User: What surface of the bacterial CRISPR-associated endoribonuclease Cas2 does this antibody Fv cover?

Target: MLLVAYDISNNKLRTKFAKFLEKFGGRLQYSVFEITNSKRVLDIVLAEIEGEFADRFAQTDSIIIFNMSKQCKMTKFGYAKNSDEDLIII

Starting design: VH: QVQLVQSGAEVKKPGSSVKVSCKASGGTLSSFFVSWVRQAPGQGLEYLGYIFPLFGSTNYNEKFKGRVTITADKSTSTAYMELSSLRSEDTAVYYCARELYSKEDGVITIDVWGQGTMVTVSS VL: DVVMTQSPLSLPVTLGQPASISCRSSQSLVNSQGNSLLNWFQQRPGQSPRRLIYKASNLDSGVPDRFSGSGSGTDFTLKISRVEAEDVGVYYCMQSLHDPETFGQGTKLEIK

The predicted pose of the binder on its target:
């Protein structure tokens, strides 16, 4: 799987990036996505970041992409955003 | 409109290599994937792999295990496919194809084909 | 690899009659947006392939409207409402969701 984590301060730019990632996968957290692990998808994601996002970053903005092996195991705690149950915000 | 023009037919001996060129005109090579597909005489289509010329990244069909090398030269808008250790069963027409990403719906698919290059492997 | 199975493999048709080609995938072709990434190509004798349909049902520009595609998930159909002489050739389905991309065996359409 590809795991995409981002910290983008501008609300409009952040929303645009999230909508782009939704074409290839699902949200795990507010700014963390799990997307299709294919080389074509990775190439498209990198090209879009370089062409549409990177020049618009504030100094505090970042995107990190982890290419996780098939042996990677994910353990989840708390109330998952991809559930159709209500989120409990404390 | 992008057009893909391939190099001419080749006759090769078993154990040799062939390198087929694919020149893009009417656009830039770095804006799309270049895929390679072959067709043995009287048979169906078989996917070999692709290159994304913007980054030079490649992906190959596992069936061809280290025999296929795909490259691109952005300055000449030309992609290349090299097949090594040729066998008689590698006799086929080799096509390059454009594979585009659509921002509207996130789809990546082949839309334009080159004219094909006949490669004949015989003793 | 995803196996794509076409039927029939040979399709003789009388001019003006309908034709129907089935394509079945060994895995779902539905992406995260709900689109089925199934394409149809036509290869006329002596020519390179030409795209007819993408996303299972979207007709490519310049393709006559007598061609249509349907289906979702694993089962797909290409239909020609009235076969014309220029429709002679081999028709391939191709999936573009899974690596490597794979083709059906082809269906040879001939005029009786």
């Amino acid at each position: 799987m590809l795991l995409v984590a981002y910290d983008i301060s501008n609300n409009k730019l952040r929303t645009k990036f999230a909508k782009f990632l939704e074409k290839f996968g699902g949200r795990l957290q507010y700014s963390v996505f799990e997307i299709t692990n294919s080389k074509r998808v990775l190439d498209i994601v990198l090209a879009e970041i370089e062409g549409e996002f990177a020049d618009r970053f504030a100094q505090t903005d970042s995107i990190i992409i982890f290419n996780m092996s098939k042996q990677c195991k994910m353990t989840k705690f708390g109330y998952a955003k991809n559930s159709d149950e209500d989120l409990i915000i404390i | 409109q992008v057009q893909l023009v391939q190099s001419g037919a080749e006759v090769k001996k078993p154990g040799s290599s062939v390198k087929v060129s694919c020149k893009a005109s009417g656009g830039t090579l770095s804006s799309f994937f270049v895929s390679w597909v072959r067709q043995a005489p009287g048979q169906g289509l078989e996917y070999l792999g692709y290159i994304f010329p913007l980054f030079g990244s490649t992906n190959y069909n596992e069936k061809f295990k280290g025999r296929v090398t795909i490259t691109a030269d952005k300055s000449t808008s030309t992609a290349y496919m090299e097949l090594s250790s040729l066998r008689s069963e590698d006799t086929a027409v080799y096509y390059c194809a454009r594979e585009l990403y659509s921002k509207e719906d996130g789809v990546i698919t082949i839309d334009v084909w080159g004219q094909g290059t006949m490669v004949t492997v015989s003793s | 690899d995803v196996v794509m199975t076409q039927s029939p493999l040979s399709l003789p048709v009388t001019l003006g009659q309908p034709a129907s080609i089935s394509c079945r995938s060994s895995q779902s072709l539905v992406n995260s947006q709900g689109n089925s990434l199934l394409n149809w190509f036509q290869q006329r004798p002596g020519q390179s392939p030409r795209r007819l349909i993408y996303k299972a049902s979207n007709l490519d520009s310049g393709v006559p409207d007598r061609f249509s595609g349907s289906g979702s998930g694993t089962d797909f159909t290409l239909k020609i409402s009235r076969v014309e002489a220029e429709d002679v050739g081999v028709y391939y389905c191709m999936q573009s969701l899974h690596d490597p991309e794979t083709f059906g065996q082809g269906t040879k359409l001939e005029i009786k």

Reply: It covers a mostly helical patch, formed by Phe20 to Gly25 and Lys39 to Glu52, where charged and hydrophobic side chains mix. Everything said here about structure and binding is computed, not measured. Antibody residues carry a VH or VL label and are numbered sequentially along each chain; unlabelled residues belong to Cas2.

User: VH Leu54 touches Ala47, VH Tyr101 touches Phe24 and Ile44, and the VL Ser96 backbone hydrogen-bonds to Arg40. Should I expect VH Leu54 to Phe, VH Tyr101 to Asp and VL Ser96 to Arg together to leave binding intact?

Reply: No, predicted binding is far weaker, with no reliable pose. Charge beside hydrophobic residues, or arginine beside Arg40, may be unfavorable, but no change is isolated.

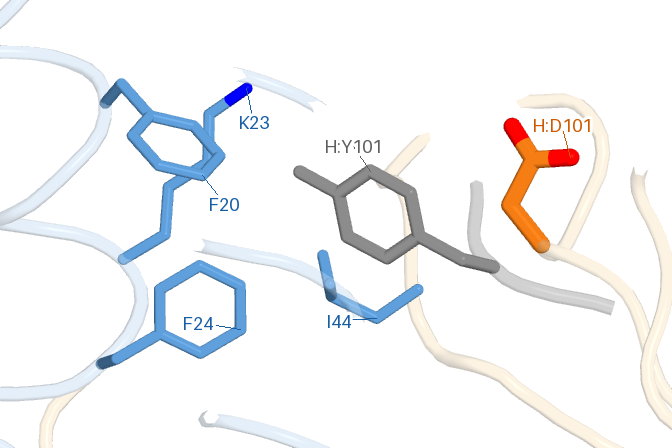
VH Tyr101 to Asp, overlaid on the earlier pose, with the old side chain gray, the new one orange and target Phe24 and Ile44 blue. Only one of the repeated predictions is pictured each time, with dashes for its possible hydrogen bonds; only those that persist from model to model count as bonds in the text.

User: VH Tyr50 hydrogen-bonds to the Arg40 backbone, and VL Ser32 to the backbone of Glu22, Lys23 and Phe24. True or false: VH Tyr50 to Trp with VL Ser32 to Tyr weakens binding.

Reply: False; predicted binding is roughly equal, so the starting design stays. The tryptophan rests against Lys39 and Arg40, and the tyrosine against Phe24 and Gly25. Packing may offset the lost hydrogen bonds.

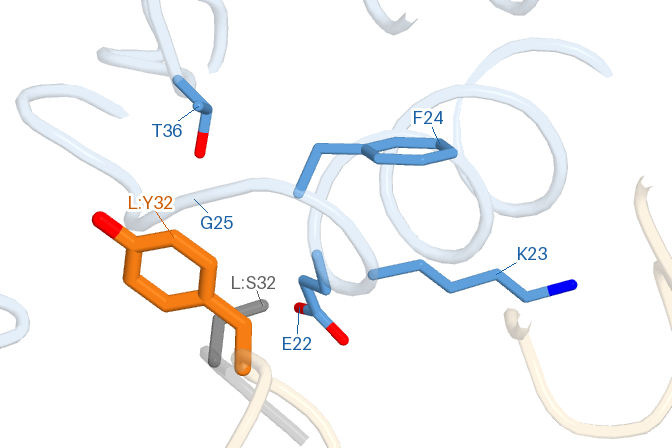
VL Ser32 to Tyr beside Glu22, Lys23, Phe24 and Gly25.

User: VH Glu99 forms a salt bridge with Arg40, VH Ile108 touches Arg40 and Ile44, and VL His98 grazes Arg40. What follows from VH Glu99 to Arg, VH Ile108 to Leu and VL His98 to Trp?

Reply: Modelled binding becomes much weaker, and the pose is uncertain. Reversing the charge next to Arg40 is a plausible cause, though the other changes may contribute.

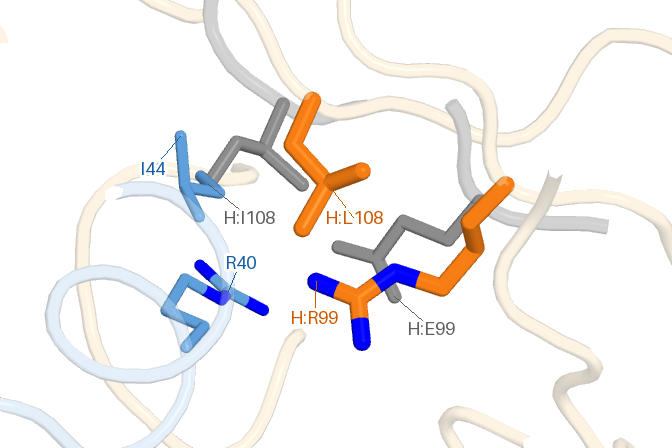
VH Ile108 to Leu and VH Glu99 to Arg near Arg40 and Ile44.

User: Should binding survive VH Tyr101 to Ile with VL Asp99 to Arg unchanged? The tyrosine lies against Phe24 and Ile44, and the aspartate pairs with Arg40.

Reply: No, it is predicted to worsen, with no dependable pose. Lost aromatic packing and repulsion from Arg40 could each be responsible.

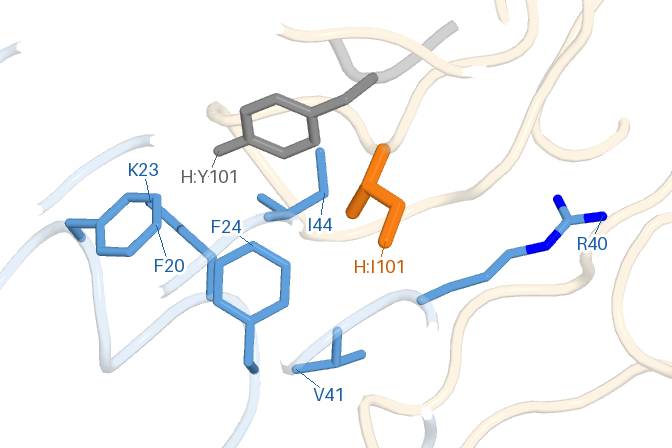
VH Tyr101 to Ile among Phe20, Phe24 and Ile44.

User: VH Ser31 has no stable contact with Cas2. True or false: the VH Ser31 to Arg mutant binds less tightly.

Reply: False; it is predicted to bind more tightly and becomes the best design so far. The arginine forms a salt bridge with Glu50, and VH Phe52 gains contact with Ile44. A long, positive side chain probably suits this acidic edge, which serine cannot reach.

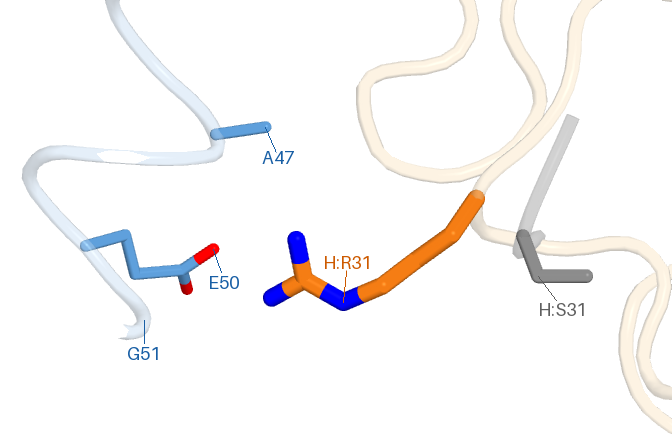
VH Ser31 to Arg near Ala47, Glu50 and Gly51.

User: VH Phe33 sits against Arg40, Asp43 and Ile44. What does VH Phe33 to Arg do?

Reply: Computed binding weakens sharply, and no trustworthy pose emerges. The change likely sacrifices hydrophobic packing while bringing positive charge close to Arg40.

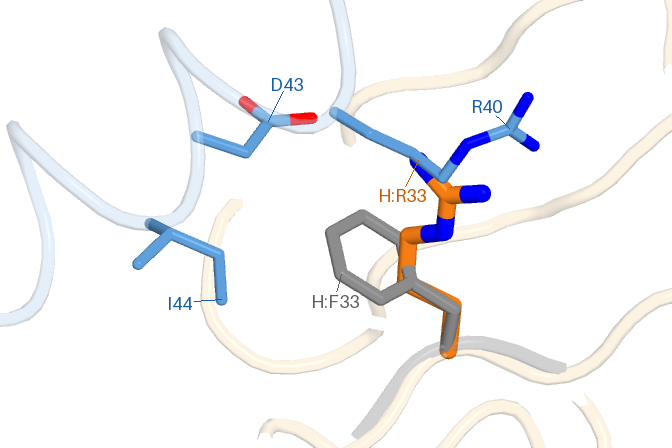
VH Phe33 to Arg, overlaid on the earlier pose, with Arg40, Asp43 and Ile44.

User: VH Arg31 pairs with Glu50, while VH Lys103 pairs with Glu48 and Glu52 and bonds to Lys23 through its own backbone. Should I expect VH Arg31 to Ser with VH Lys103 to Gly to alter binding?

Reply: Yes, the prediction is much worse, with no settled pose. Both positive charges facing these glutamates are gone. Since the starting design docks with VH Ser31, losing the lysine probably matters.

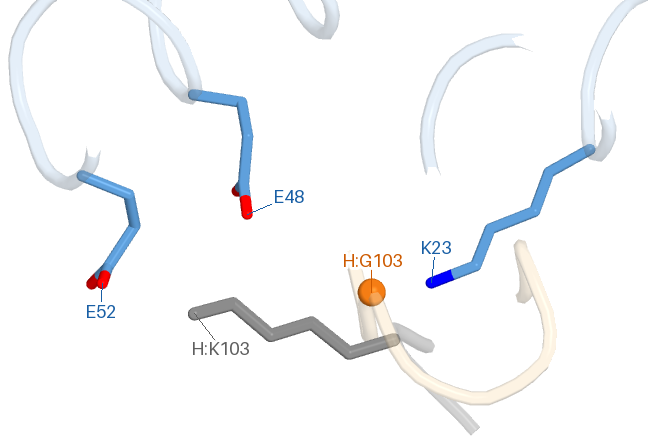
VH Lys103 to Gly near Lys23, Glu48 and Glu52.

User: VH Ser30 makes no lasting contact, and VH Tyr101 now touches Phe20, Phe24 and Ile44. True or false: VH Ser30 to Asn with VH Tyr101 to Trp loosens binding.

Reply: True, as modelled. The asparagine gains no contact, the tryptophan keeps only Ile44, and VH Phe52 loses Ile44. The larger ring may fit poorly beside the target's phenylalanines, although it is not tested alone.

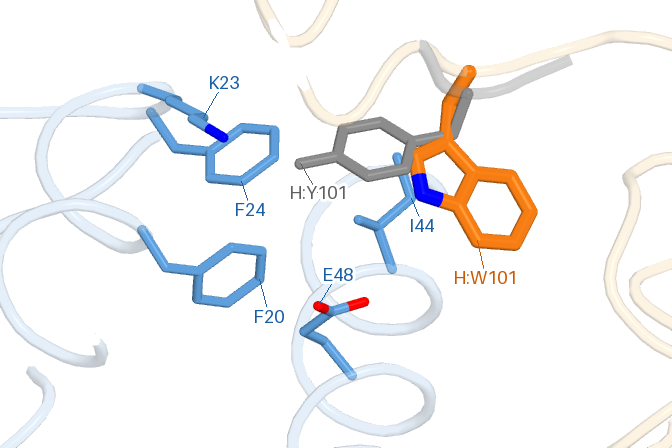
VH Tyr101 to Trp among Phe20, Phe24 and Ile44.

User: VH Phe52 covers Asp43, Ile44 and Ala47, and VH Phe55 covers Asp43, Leu46 and Ala47. What is the consequence of VH Phe52 to Ile with VH Phe55 to His?

Reply: Predicted binding falls steeply, leaving the new contacts uncertain. This stretch of helix may prefer broad, nonpolar rings to branched or polar replacements.

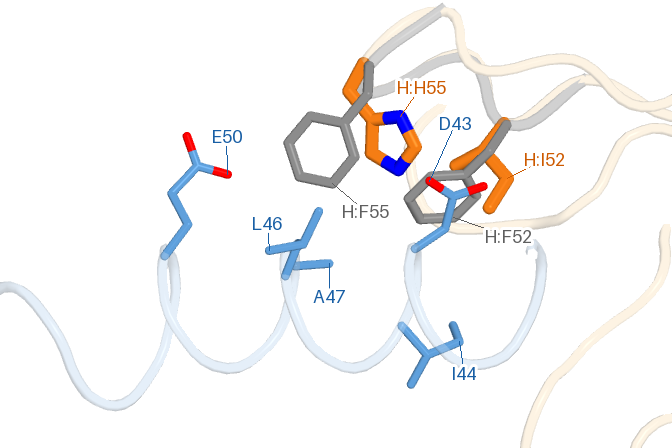
VH Phe55 to His and VH Phe52 to Ile, overlaid on the earlier pose, with Asp43, Ile44, Leu46 and Ala47.

User: VH Phe55 lies on that helix, VH Gly106 brushes Lys23 and Phe24, and VH Ile108 meets Arg40 and Ile44. Would VH Phe55 to Leu, VH Gly106 to Ile and VH Ile108 to Asp leave binding intact?

Reply: No, it is expected to be far weaker, with no credible pose. A lost ring, a crowded loop or a charge against Ile44 could each contribute.

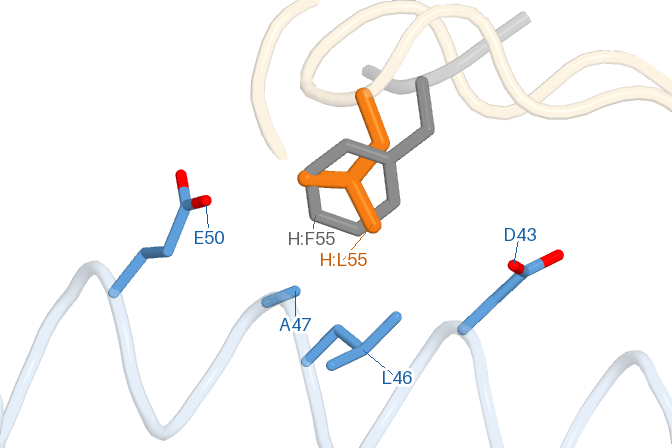
VH Phe55 to Leu beside Asp43, Leu46 and Ala47.

User: True or false: VH Lys103 to Asn alone, replacing the partner of Glu48 and Glu52, weakens binding.

Reply: True, and by a large predicted margin. No reliable pose remains. Asparagine can still offer backbone hydrogen bonds, so lysine's charge and reach are probably what is missed.

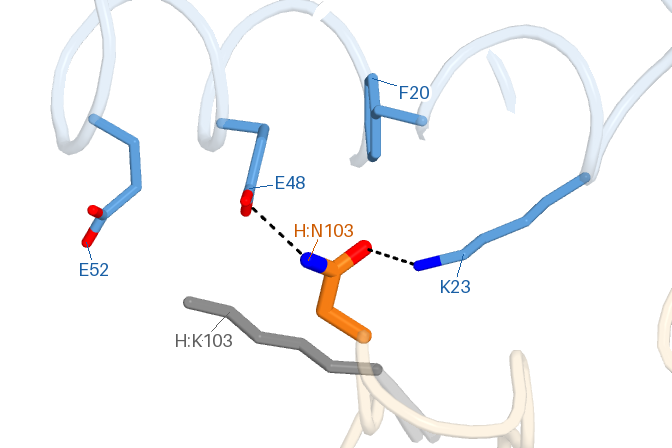
VH Lys103 to Asn near Lys23, Glu48 and Glu52.

User: VH Val107 has no consistent contact, and VL Glu101 lies against Arg40 in a salt bridge. What comes of VH Val107 to Ile with VL Glu101 to Tyr?

Reply: Predicted binding becomes much stronger, making this the best design so far. The tyrosine hydrogen-bonds to Arg40 and rests against it, while the new isoleucine stays off the target. Some contacts disappear: VH Arg31 with Glu50, VH Ile108 with Ile44, and VL Ser32 with Lys23. Arg40 already has acidic partners, so a polar ring may serve it better, though the isoleucine could also help by shaping its loop.

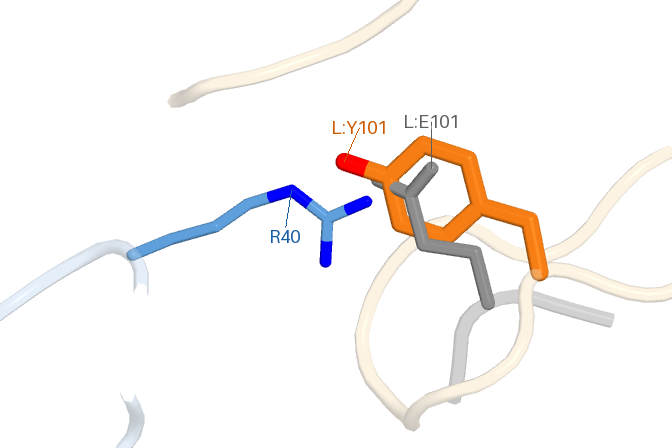
VL Glu101 to Tyr beside Arg40.

User: VH Leu29 lacks a stable contact, VH Ser57 hydrogen-bonds to Asp43, and VL Ser32 to the Phe24 backbone. Should I expect VH Leu29 to Ser, VH Ser57 to His and VL Ser32 to Thr to affect binding?

Reply: Yes, it is predicted to improve, and all three carry forward. Both hydrogen bonds persist, and the histidine also presses against Asp43, which VH Phe55 releases. VH Arg31 gains Ile44, while VH Thr58 loses a backbone bond to Lys39. The added packing may help, but the credit cannot be divided.

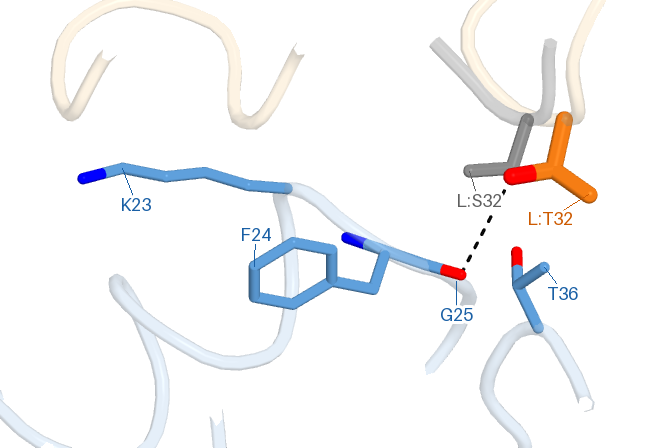
VL Ser32 to Thr near Lys23, Phe24 and Gly25.

User: True or false: VL Thr32 to Val, replacing the residue that hydrogen-bonds to the Phe24 backbone, reduces binding.

Reply: False; computed binding is about equal, and threonine stays. The similarly shaped valine nestles against Phe24 and Gly25, suggesting that packing can substitute for this hydrogen bond.

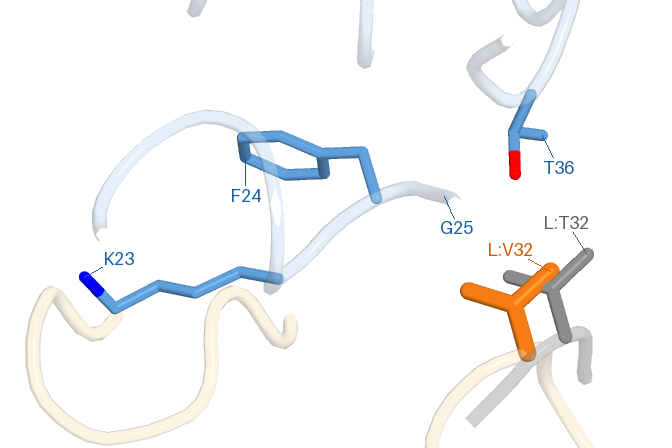
VL Thr32 to Val near Phe24 and Gly25.

User: VH Phe33 still contacts Arg40, Asp43 and Ile44. What effect does VH Phe33 to Val have?

Reply: Modelled binding becomes weaker. Valine only grazes Arg40, although VH Phe55 regains Asp43. Hydrophobicity alone seems insufficient without the ring's reach.

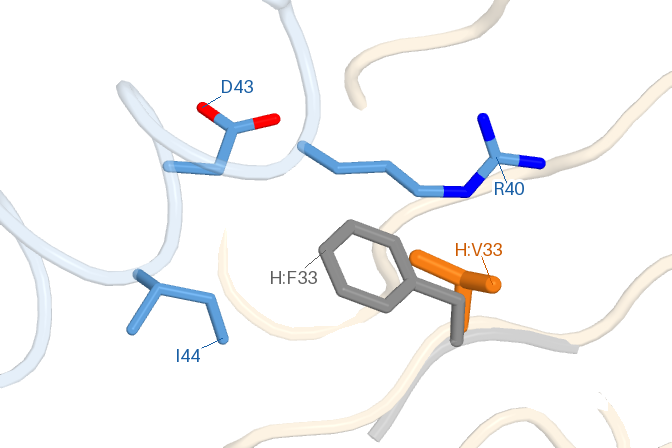
VH Phe33 to Val beside Arg40, Asp43 and Ile44.

User: VH Tyr50 and VH Ile108 both flank Arg40. Would VH Tyr50 to Phe with VH Ile108 to Glu preserve binding?

Reply: No, predicted binding is far poorer, with no convincing pose. Burying an acid may cost more than it gains from Arg40, consistent with the earlier aspartate mutant, but the missing hydroxyl could matter too.

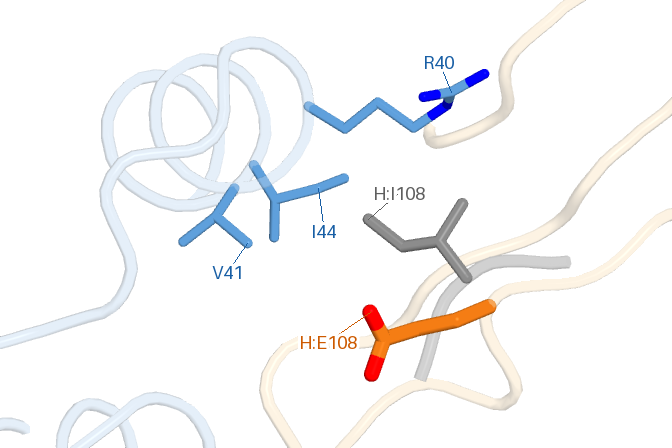
VH Ile108 to Glu, overlaid on the earlier pose, with Arg40, Val41 and Ile44.

User: VH Phe52 touches Asp43, Ile44 and Ala47, while VH Glu99 and VL Tyr101 hold Arg40. True or false: combining VH Phe52 to Arg, VH Glu99 to Arg and VL Tyr101 to Trp weakens binding.

Reply: True; computed binding drops greatly, and the pose is unresolved. Added positive charge probably repels Arg40, and packing may suffer as well.

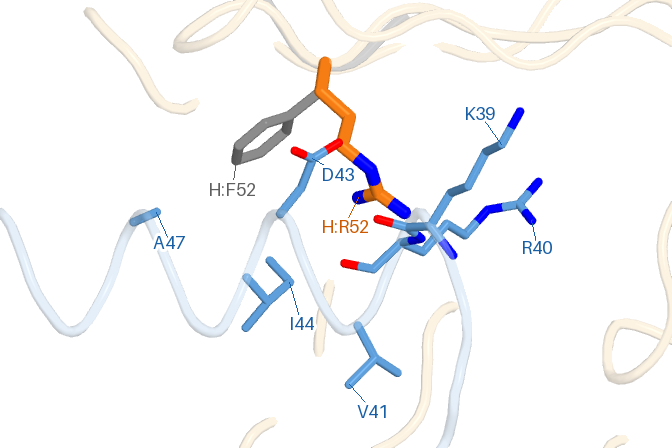
VH Phe52 to Arg, overlaid on the earlier pose, with Arg40, Asp43, Ile44 and Ala47.

User: What about VH Glu99 to Ser, VL Thr32 to Ser and VL Tyr101 to Met? The glutamate and tyrosine engage Arg40, and the threonine bonds to the Phe24 backbone.

Reply: Predicted binding becomes much weaker, and the pose shifts. VH Ser99 and VL Met101 make no lasting contact, and VL Ser32 just brushes Lys23. VH Arg31 loses Ile44 and Ala47, while VH Phe33 reaches Ala47 and VH Tyr50 reaches Asp43. Releasing Arg40 likely lets the antibody slide.

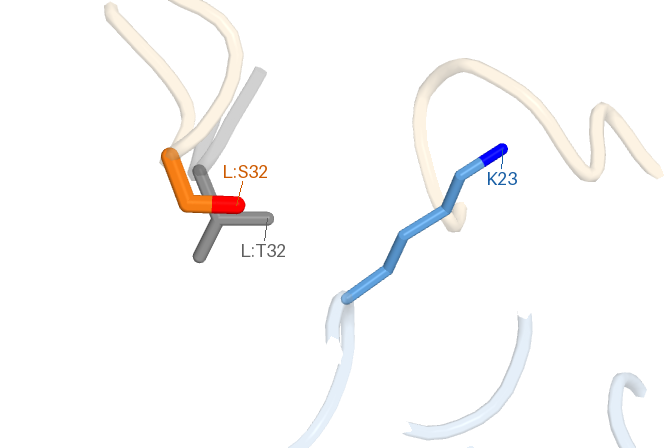
VL Thr32 to Ser near Lys23, with the earlier binder overlaid on the new pose.

User: Which design is best overall?

Reply: The one combining VH Leu29 to Ser, VH Ser31 to Arg, VH Ser57 to His, VH Val107 to Ile, VL Ser32 to Thr and VL Glu101 to Tyr. Its interface is confidently modelled, and its predicted binding is far stronger than the starting design's.

Sequence: VH: QVQLVQSGAEVKKPGSSVKVSCKASGGTSSRFFVSWVRQAPGQGLEYLGYIFPLFGHTNYNEKFKGRVTITADKSTSTAYMELSSLRSEDTAVYYCARELYSKEDGIITIDVWGQGTMVTVSS VL: DVVMTQSPLSLPVTLGQPASISCRSSQSLVNTQGNSLLNWFQQRPGQSPRRLIYKASNLDSGVPDRFSGSGSGTDFTLKISRVEAEDVGVYYCMQSLHDPYTFGQGTKLEIK

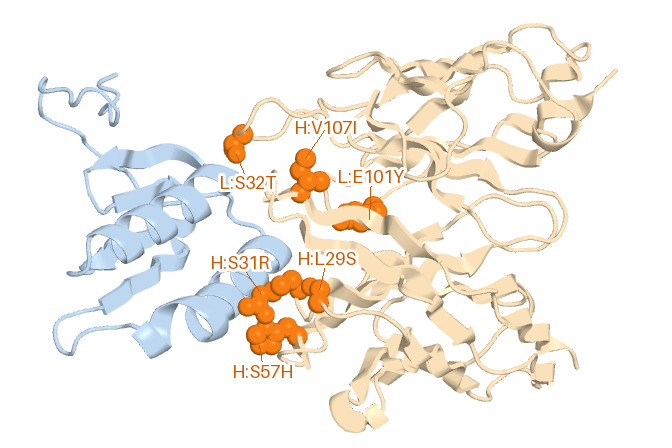
The whole final complex, with Cas2 pale blue, the antibody pale orange and side chains that differ from the start as orange spheres.

User: What does this target want from a binder?

Reply: The predictions favor surrounding Arg40 with acids at VH 99 and VL 99, tyrosine at VL 101 and a nonpolar side chain at VH 108. They favor phenylalanines at VH 33, 52 and 55 along the helix from Arg40 to Ala47, tyrosine at VH 101 between Phe24 and Ile44, and a hydrogen-bond partner for Asp43 at VH 57.

Long, positive side chains are preferred at VH 31 and 103, although their contacts vary: in the final model VH Arg31 pairs with Glu48, and VH Lys103 keeps only its backbone bond to Lys23. VL 32 is more permissive. Single changes support the conclusions at VH 31, 33 and 103 and VL 32; the rest are inferred from combined changes and contacts.

The predictions disfavor adding positive charge near Arg40, placing acids at VH 101 or 108, shrinking the aromatic side chains on the helix, and removing the lysine at VH 103.